The target was the NirD subunit of siroheme decarboxylase from Pseudomonas aeruginosa, possibly just one domain of it. Its binding site consisted mainly of a strand near the C-terminus and the neighbouring sheet surface.

Target sequence: MDDLSRRLLARYQKGLPICAEPYRRMAETLGCSEAEVLERLRRLEADGALSRVGPVLRHQRAGASTLAALAVPEERLQRVAERISQYAEVNHNYQREHRYNLWFVLTAGDRAQLDRVLAEIAADTGLQPLDLPMQEAYCIDLAFPLEASR

Starting minibinder, 86 residues: GSKRLELIQYSNKEGDMAFMVNIFDDDGEPEAEVVIPVFEIIESPEDIENFSFSDEVLEKLEEYLSEEEIEELREKIKEFLRKYLQ

In silico complex, binder last:
């Protein structure tokens, strides 16, 4: 195991940054390229050294992510939510008081796979998903109220 | 202490938009994920300036954030919306 791999383990064993470009941020922090970060993370995951980053690696290696939503009749909501959770591409789902009352994040290898999963969900549920691709992320540090006085 | 948030914008070409707010505890562990739909929607600058969280979203945010933190989040969302609609 090389020095970069040891530094990755030491810093990110508890999880990767949750942002739009986590591998770029990691590469900047470690003073290396994004490709070097990804290659080491893949090897560390394959060797079992970073078991807690496997789900995150699948999201980021996939290269495609979207937030989807369904307008589910109230009487079906729990059954549809349970069904959506069975898709490997779905990590979590969220219920909201909104016309679209069931929300979930999809990740996959590419956009074509996301489109296929969305089509499968539509066929499975009889409901047409709203599809909102990820655009931009901001990290916000809410250190209050002394920070406001600066 | 300090509270770390991640605000993620999701949208399509039809102008439908939502935010995901990821909230982290003092140890950096994920604590909550709050979806905030904003479509159906803001058609003018006045709509942006009057943006407010629904009662449901506000109740969820209040479990994790102070009133001051929630106001800062609201202002950040408005700031993003101003850029998007221009």
């Amino acid at each position: 195991m090389d020095d970069l791999s040891r530094r990755l383990l030491a810093r990110y064993q508890k999880g990767l940054p949750i942002c739009a470009e986590p591998y770029r941020r990691m590469a900047e922090t470690l003073g290396c390229s994004e490709a070097e970060v990804l290659e080491r993370l893949r090897r560390l995951e394959a060797d079992g050294a970073l078991s807690r980053v496997g789900p995150v690696l699948r999201h980021q290696r996939a290269g495609a992510s979207t937030l989807a939503a369904l307008a589910v009749p109230e009487e079906r909501l729990q059954r549809v939510a349970e069904r959506i959770s069975q898709y490997a591409e779905v990590n979590h789902n969220y219920q909201r008081e909104h016309r679209y009352n069931l929300w979930f994040v999809l990740t996959a290898g590419d956009r074509a796979q996301l489109d296929r999963v969305l089509a499968e969900i539509a066929a499975d549920t009889g409901l047409q998903p709203l599809d909102l691709p990820m655009q931009e992320a901001y990290c916000i540090d809410l250190a209050f109220p002394l920070e406001a006085s600066r | 202490g300090s509270k770390r948030l991640e605000l993620i914008q999701y949208s399509n070409k039809e102008g439908d938009m939502a935010f995901m707010v990821n909230i982290f505890d003092d140890d950096g562990e994920p604590e909550a994920e709050v979806v905030i739909p904003v479509f159906e929607i803001i058609e003018s600058p006045e709509d942006i300036e009057n943006f407010s969280f629904s009662d449901e979203v506000l109740e969820k945010l209040e479990e994790y954030l102070s009133e001051e933190e929630i106001e800062e989040l609201r202002e950040k969302i408005k700031e993003f919306l101003r850029k998007y609609l221009q």

In the starting model, the binder's first strand paired with target residues P133 to L142. Its second and third strands covered the area around target Y94 and W103, and its third helix lay against target Y138, I140 and L142. All structures and binding outcomes here were computed, not measured.

## Mutant 1

The first mutant combined L7->W, D16->T and N22->M. Binder L7 had paired with target Y138 and touched I140, D16 had touched target L130, and N22 had no steady partner. With these substitutions, the binder's predicted hold loosened, so the start remained the running best.

W7 added packing against target Y138, T16 reached target L132, and M22 met target I18. However, hydrogen bonds to target D131 and Y94 disappeared, so the added bulk may have disturbed the fit elsewhere.

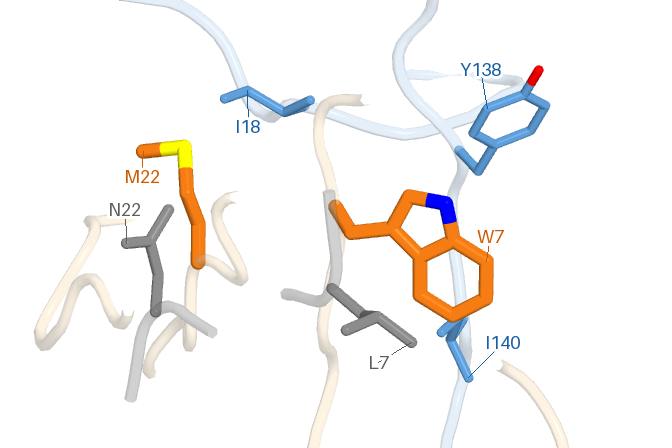
L7->W and N22->M near target I18, Y138 and I140, with old side chains gray, new ones orange and target residues blue. Only one of the repeated predictions is pictured each time, with dashes for its possible hydrogen bonds; the text goes by what most predictions agree on, which may be fewer bonds.

## Mutant 2

Next came K3->H, S11->M and V35->Q. Binder K3 and S11 had made backbone hydrogen bonds along the target strand, while V35 had rested on target Y94 and W103. Following these substitutions, the binder was predicted to bind far less tightly, and they were dropped.

The model could not place this binder reliably. A polar glutamine may have suited the aromatic patch poorly, but either other change could have been responsible.

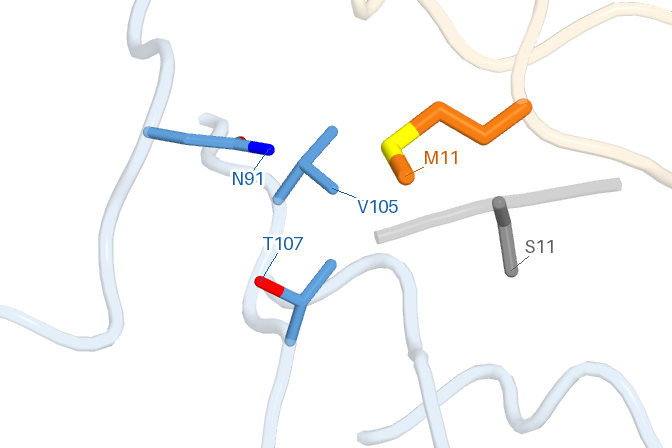
S11->M near target N91, V105 and T107, with the old binder overlaid on the new pose.

## Mutant 3

M20->I and F80->V replaced a methionine that touched target Y94 and a helix phenylalanine that touched target E136 and Y138. Set against the running best, this variant was a stronger predicted binder, and both substitutions were carried forward.

I20 switched to target L67, V80 kept target Y138, and binder L7 now packed against that tyrosine too. Isoleucine generally suits strands, and the smaller valine may have let the binder settle around Y138, but neither was tested alone.

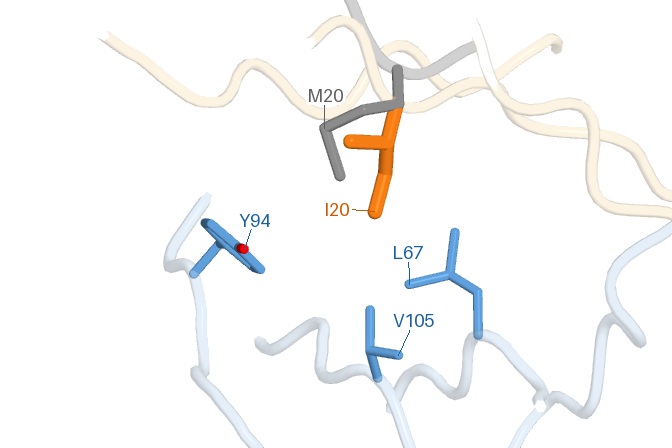
M20->I among target L67, Y94 and V105.

## Mutant 4

Q9->V and D16->L replaced polar residues lying against target Q135 and L130, respectively. Given these substitutions, the binder was expected to bind about the same, and neither was kept.

V9 retained the backbone bonds to target Q135 and E136 and added Y138, while L16 shifted to target L132. Binder L7 lost its packing against target Y138, so gains and losses may have cancelled.

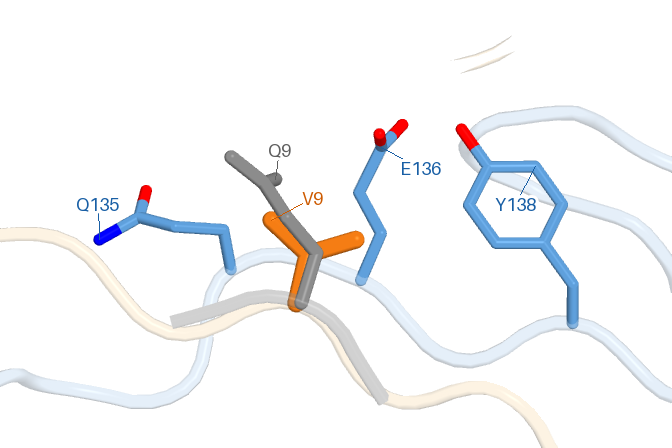
Q9->V beside target Q135, E136 and Y138, with the old binder overlaid on the new pose.

## Mutant 5

This mutant carried R4->L and E43->P. Binder R4 had touched target I18 and formed a salt bridge with D141, while loop residue E43 had no lasting contact. The modelled hold was essentially unchanged, and the running best stayed.

L4 lay against target R52, V53, V56, C139 and D141, and P43 remained out of contact. The salt bridge appeared replaceable, perhaps because nonpolar packing compensated.

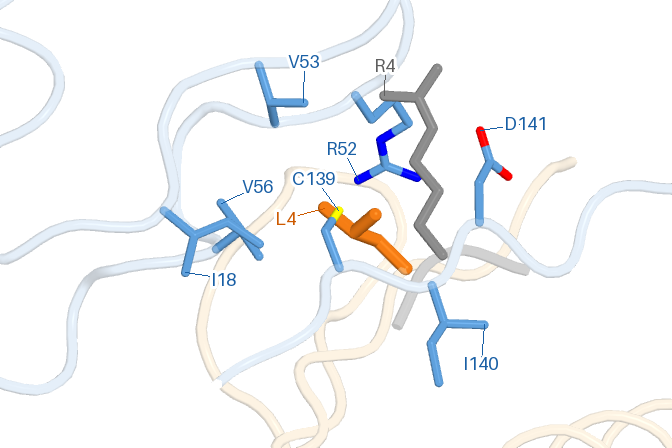
R4->L with target I18, R52, V53, V56, C139 and D141.

## Mutant 6

Y10->V and F39->H changed two aromatics. Binder Y10 had spanned target T66, L67 and L132 to M134, and F39 had touched target H98 and W103. The binder was predicted to bind about as tightly as the running best, which was retained.

V10 still reached target L67, L132 and P133, and H39 kept both partners. That central hydrophobic contact may have been most of what position 10 needed.

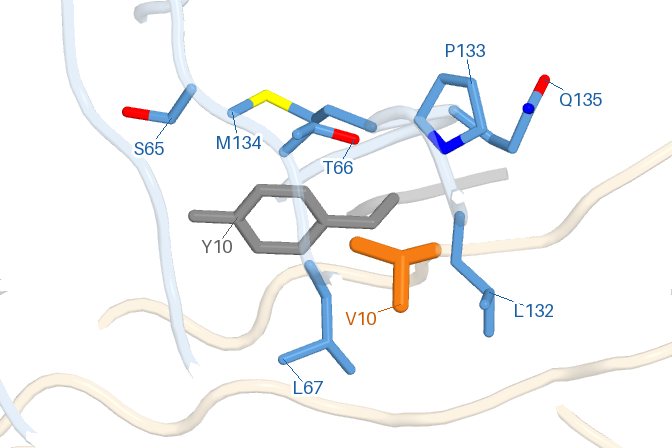
Y10->V against target T66, L67, L132, P133 and M134.

## Mutant 7

Here F39->H was joined by I8->R and D16->W. Binder F39 had touched target H98 and W103, I8 target M134, and D16 target L130. This variant was a weaker predicted binder than the running best and was discarded.

R8 hydrogen-bonded to target H59, H39 added target R96, and W16 spread over target H98, Y100, W103, L130 and L132. Meanwhile, binder A18 lost target W103 and I20 lost target L67, suggesting that the new contacts displaced existing packing.

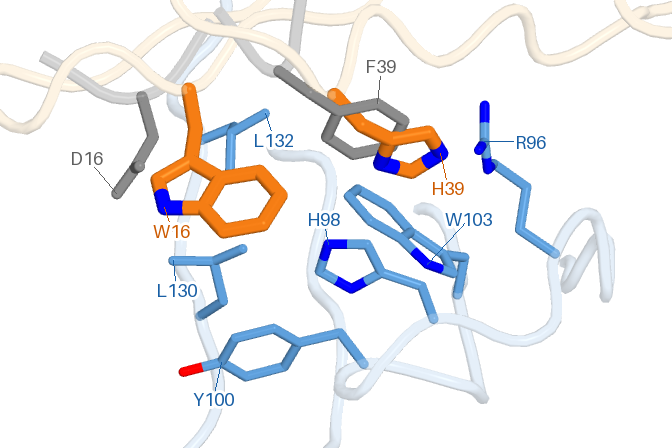
D16->W and F39->H near target R96, H98, Y100, W103, L130 and L132.

## Mutant 8

The substitutions were K3->R, V35->L and K76->F. Binder K3 had paired with target L142, V35 had sat on target Y94 and W103, and K76 on target Y138 and I140. Given all three, the binder was expected to bind better, and it became the running best.

R3 and F76 kept the same partners. L35 preserved the backbone bond to target R96 and extended its packing to L67 and R96. The longer leucine plausibly filled this patch better, although its contribution was not isolated.

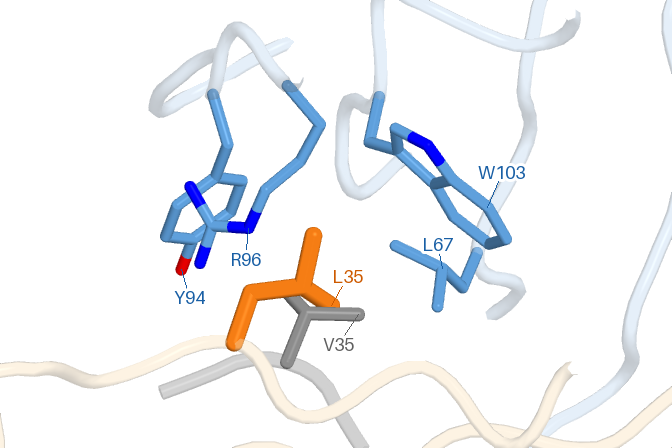
V35->L among target L67, Y94, R96 and W103.

## Mutant 9

Q9->V returned alongside the reversal I20->M. Binder Q9 had rested against target Q135, and I20 by now against target Y94. With this pair, the computed hold hardly changed, so neither was adopted.

V9 again added target Y138, and M20 stayed on target Y94. Isoleucine therefore seemed dispensable at position 20, at least once binder L35 covered target L67.

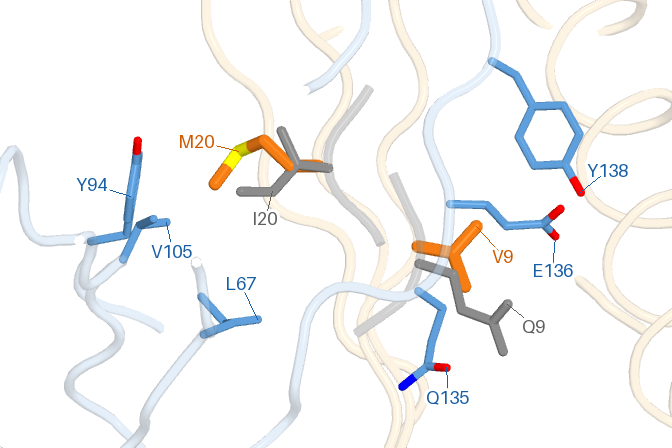
Q9->V and I20->M with target L67, Y94, Q135, E136 and Y138.

## Mutant 10

F39->Y and E69->Q altered a loop residue touching target H98 and W103 and a helix residue touching target L142. Following these substitutions, the binder was predicted to bind slightly more tightly, and both were carried forward.

Y39 kept only target H98, and Q69 stayed on target L142. The contacts did not explain the small gain, though removing a charge beside a leucine may have helped.

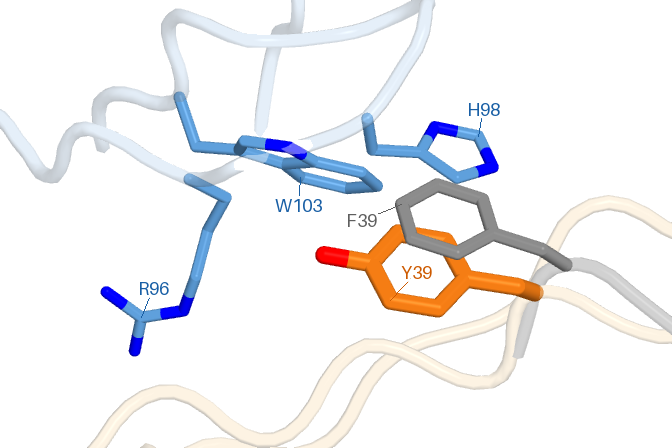
F39->Y beside target R96, H98 and W103.

## Mutant 11

G1->I and E29->W changed two loop positions. Binder G1 had only grazed target F144, and E29 had no steady partner. Set against the running best, the variant was a roughly equivalent predicted binder and was not kept.

I1 brushed target L142, and W29 met target E34. Such peripheral contacts probably buried too little surface to matter.

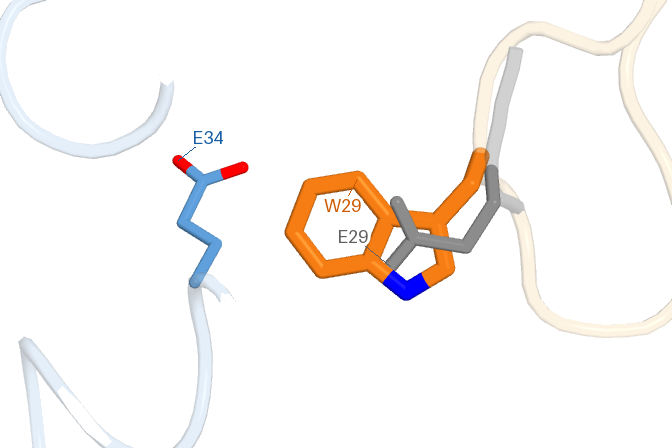
E29->W near target E34, with the old binder overlaid on the new pose.

## Mutant 12

This mutant combined D27->Y, E29->D and E33->Y. The backbone of binder D27 had bonded to target R11, E29 had no regular partner, and E33 had touched and hydrogen-bonded to target Y94. The binder was expected to bind much as before, so the running best stood.

Y27 lost its contact, D29 met target K14, and Y33 moved to target G54, P55 and H92. Neither hydrogen bond seemed essential, perhaps because new packing offset their loss.

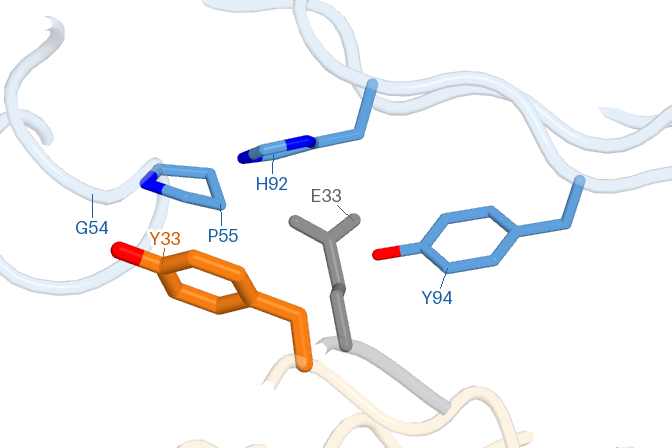
E33->Y with target G54, P55, H92 and Y94.

## Mutant 13

R4->Y, L5->F and F76->R came together. Binder R4 had only skimmed the target, L5 had packed against target L142, and F76 against target Y138 and I140. The predicted hold stayed about level, and none was retained.

Y4 reached target P55, C139 and D141, while F5 kept its backbone pairing and shifted its packing to target I140. R76 kept both partners, suggesting that a long side chain could stand in for the ring.

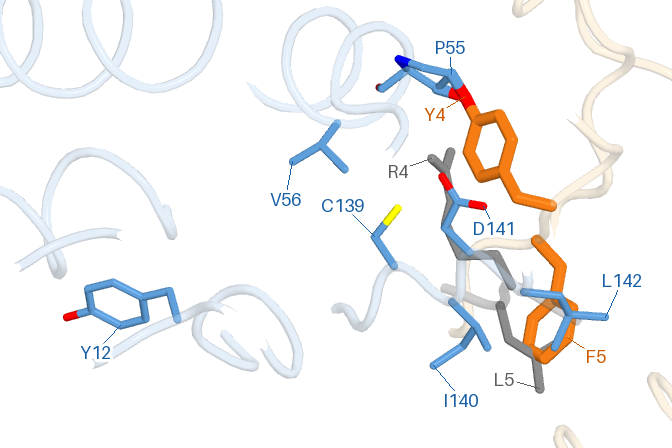
R4->Y and L5->F near target P55, C139, I140, D141 and L142.

## Mutant 14

Next were E6->W, M17->V and P37->Y. Binder E6 had touched target I18, M17 had grazed target L132, and P37 had rested on target W103. Following these substitutions, the binder was predicted to bind less tightly, and they were dropped.

W6 spread from target L16 and P22 to C139, Y37 added target H98, and V17 changed little. Binder L35 lost target L67, however, and E33 lost its packing against target Y94. The large rings may have shifted the third strand.

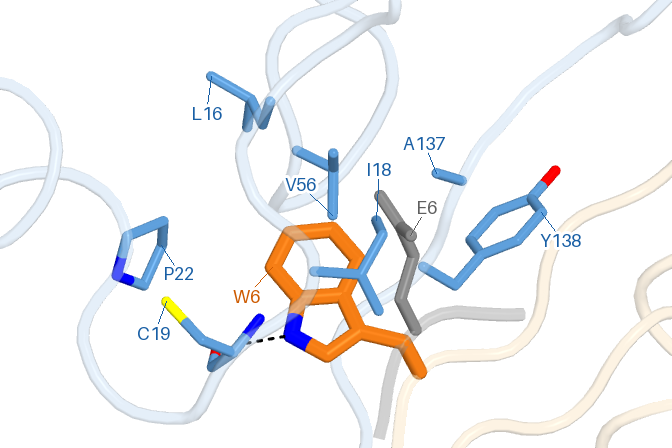
E6->W among target L16, I18, C19, P22, V56, A137 and Y138.

## Mutant 15

E29->M and F76->M replaced a loop residue with no steady partner and the ring covering target Y138 and I140. The variant was modelled as about equivalent to the running best, which stayed.

M29 touched target R11 and Y12, while M76 kept only target I140. Covering that isoleucine may have been sufficient for position 76.

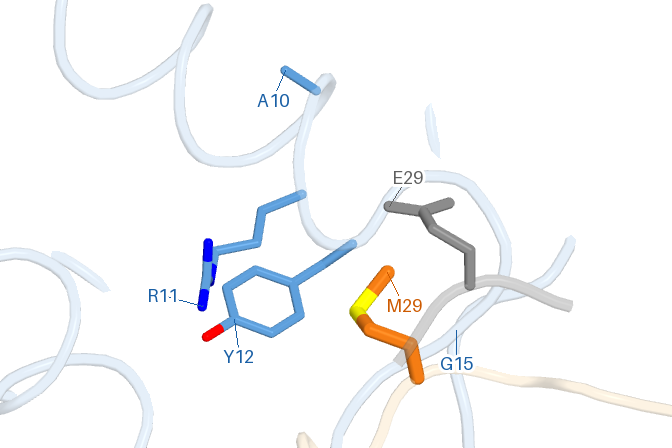
E29->M near target A10, R11, Y12 and G15.

## Mutant 16

This mutant carried I8->S, N12->H and E72->I. Binder I8 had touched target M134, N12 had bonded to the target D131 backbone, and E72 had touched target L142 and bonded to the A143 backbone. Given these substitutions, the binder was expected to bind far worse, and they were rejected.

S8 bonded to target R61, and H12 kept its bond and added target P133. I72 lost the A143 bond and reached target I18, C19 and A20. Losing that bond or the hydrophobic bulk at position 8 may have hurt, but the contacts gave no clear cause.

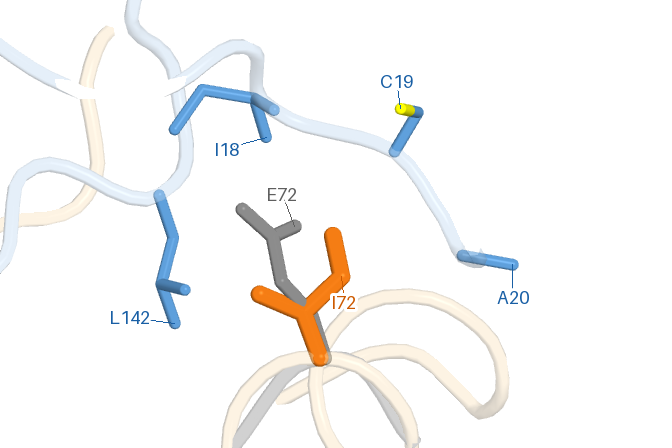
E72->I near target I18, C19, A20 and L142, with the old binder overlaid on the new pose.

## Mutant 17

F19->L accompanied the reversal F76->K. Binder F19 had no consistent target contact, while F76 had covered target Y138 and I140. With this pair, the predicted hold was essentially unchanged, and neither was kept.

L19 stayed out of contact, and K76 touched target I140. This tolerance for lysine suggested that mutant 8 owed more to its other substitutions.

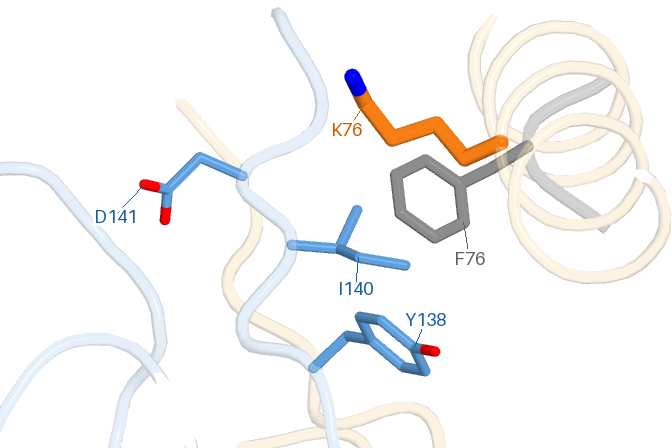
F76->K beside target Y138, I140 and D141.

## What the predictions favored

The overall best was mutant 10, predicted to bind far better than the start. It carried K3->R, M20->I, V35->L, F39->Y, E69->Q, K76->F and F80->V.

Final sequence: GSRRLELIQYSNKEGDMAFIVNIFDDDGEPEAEVLIPVYEIIESPEDIENFSFSDEVLEKLEEYLSEEQIEELREFIKEVLRKYLQ

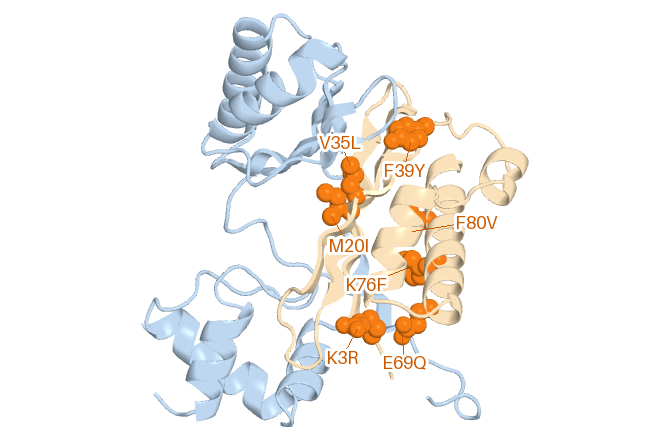
The final complex, with the target pale blue, the binder pale orange and side chains differing from the start as orange spheres.

The predictions favored a binder that paired with the target strand through the backbones of positions 3, 5, 7, 9 and 11, with hydrophobic side chains at 5, 7, 8 and 10. They also favored moderately sized nonpolar residues nearby: leucine at 35 against target L67, Y94 and W103, isoleucine or methionine at 20, and valine at 80 against target Y138. Tyrosine at 39 together with glutamine at 69 added a little. Position 76 accepted various long side chains over target I140, and positions 4 and 29 were permissive.

The disfavored combinations included polar replacements at binder positions 8 or 35, or tryptophan at 6, 7 or 16, although none of these was tested alone. Overall, the predictions favored preserving the strand pairing and central packing over adding large side chains to reach more of the target.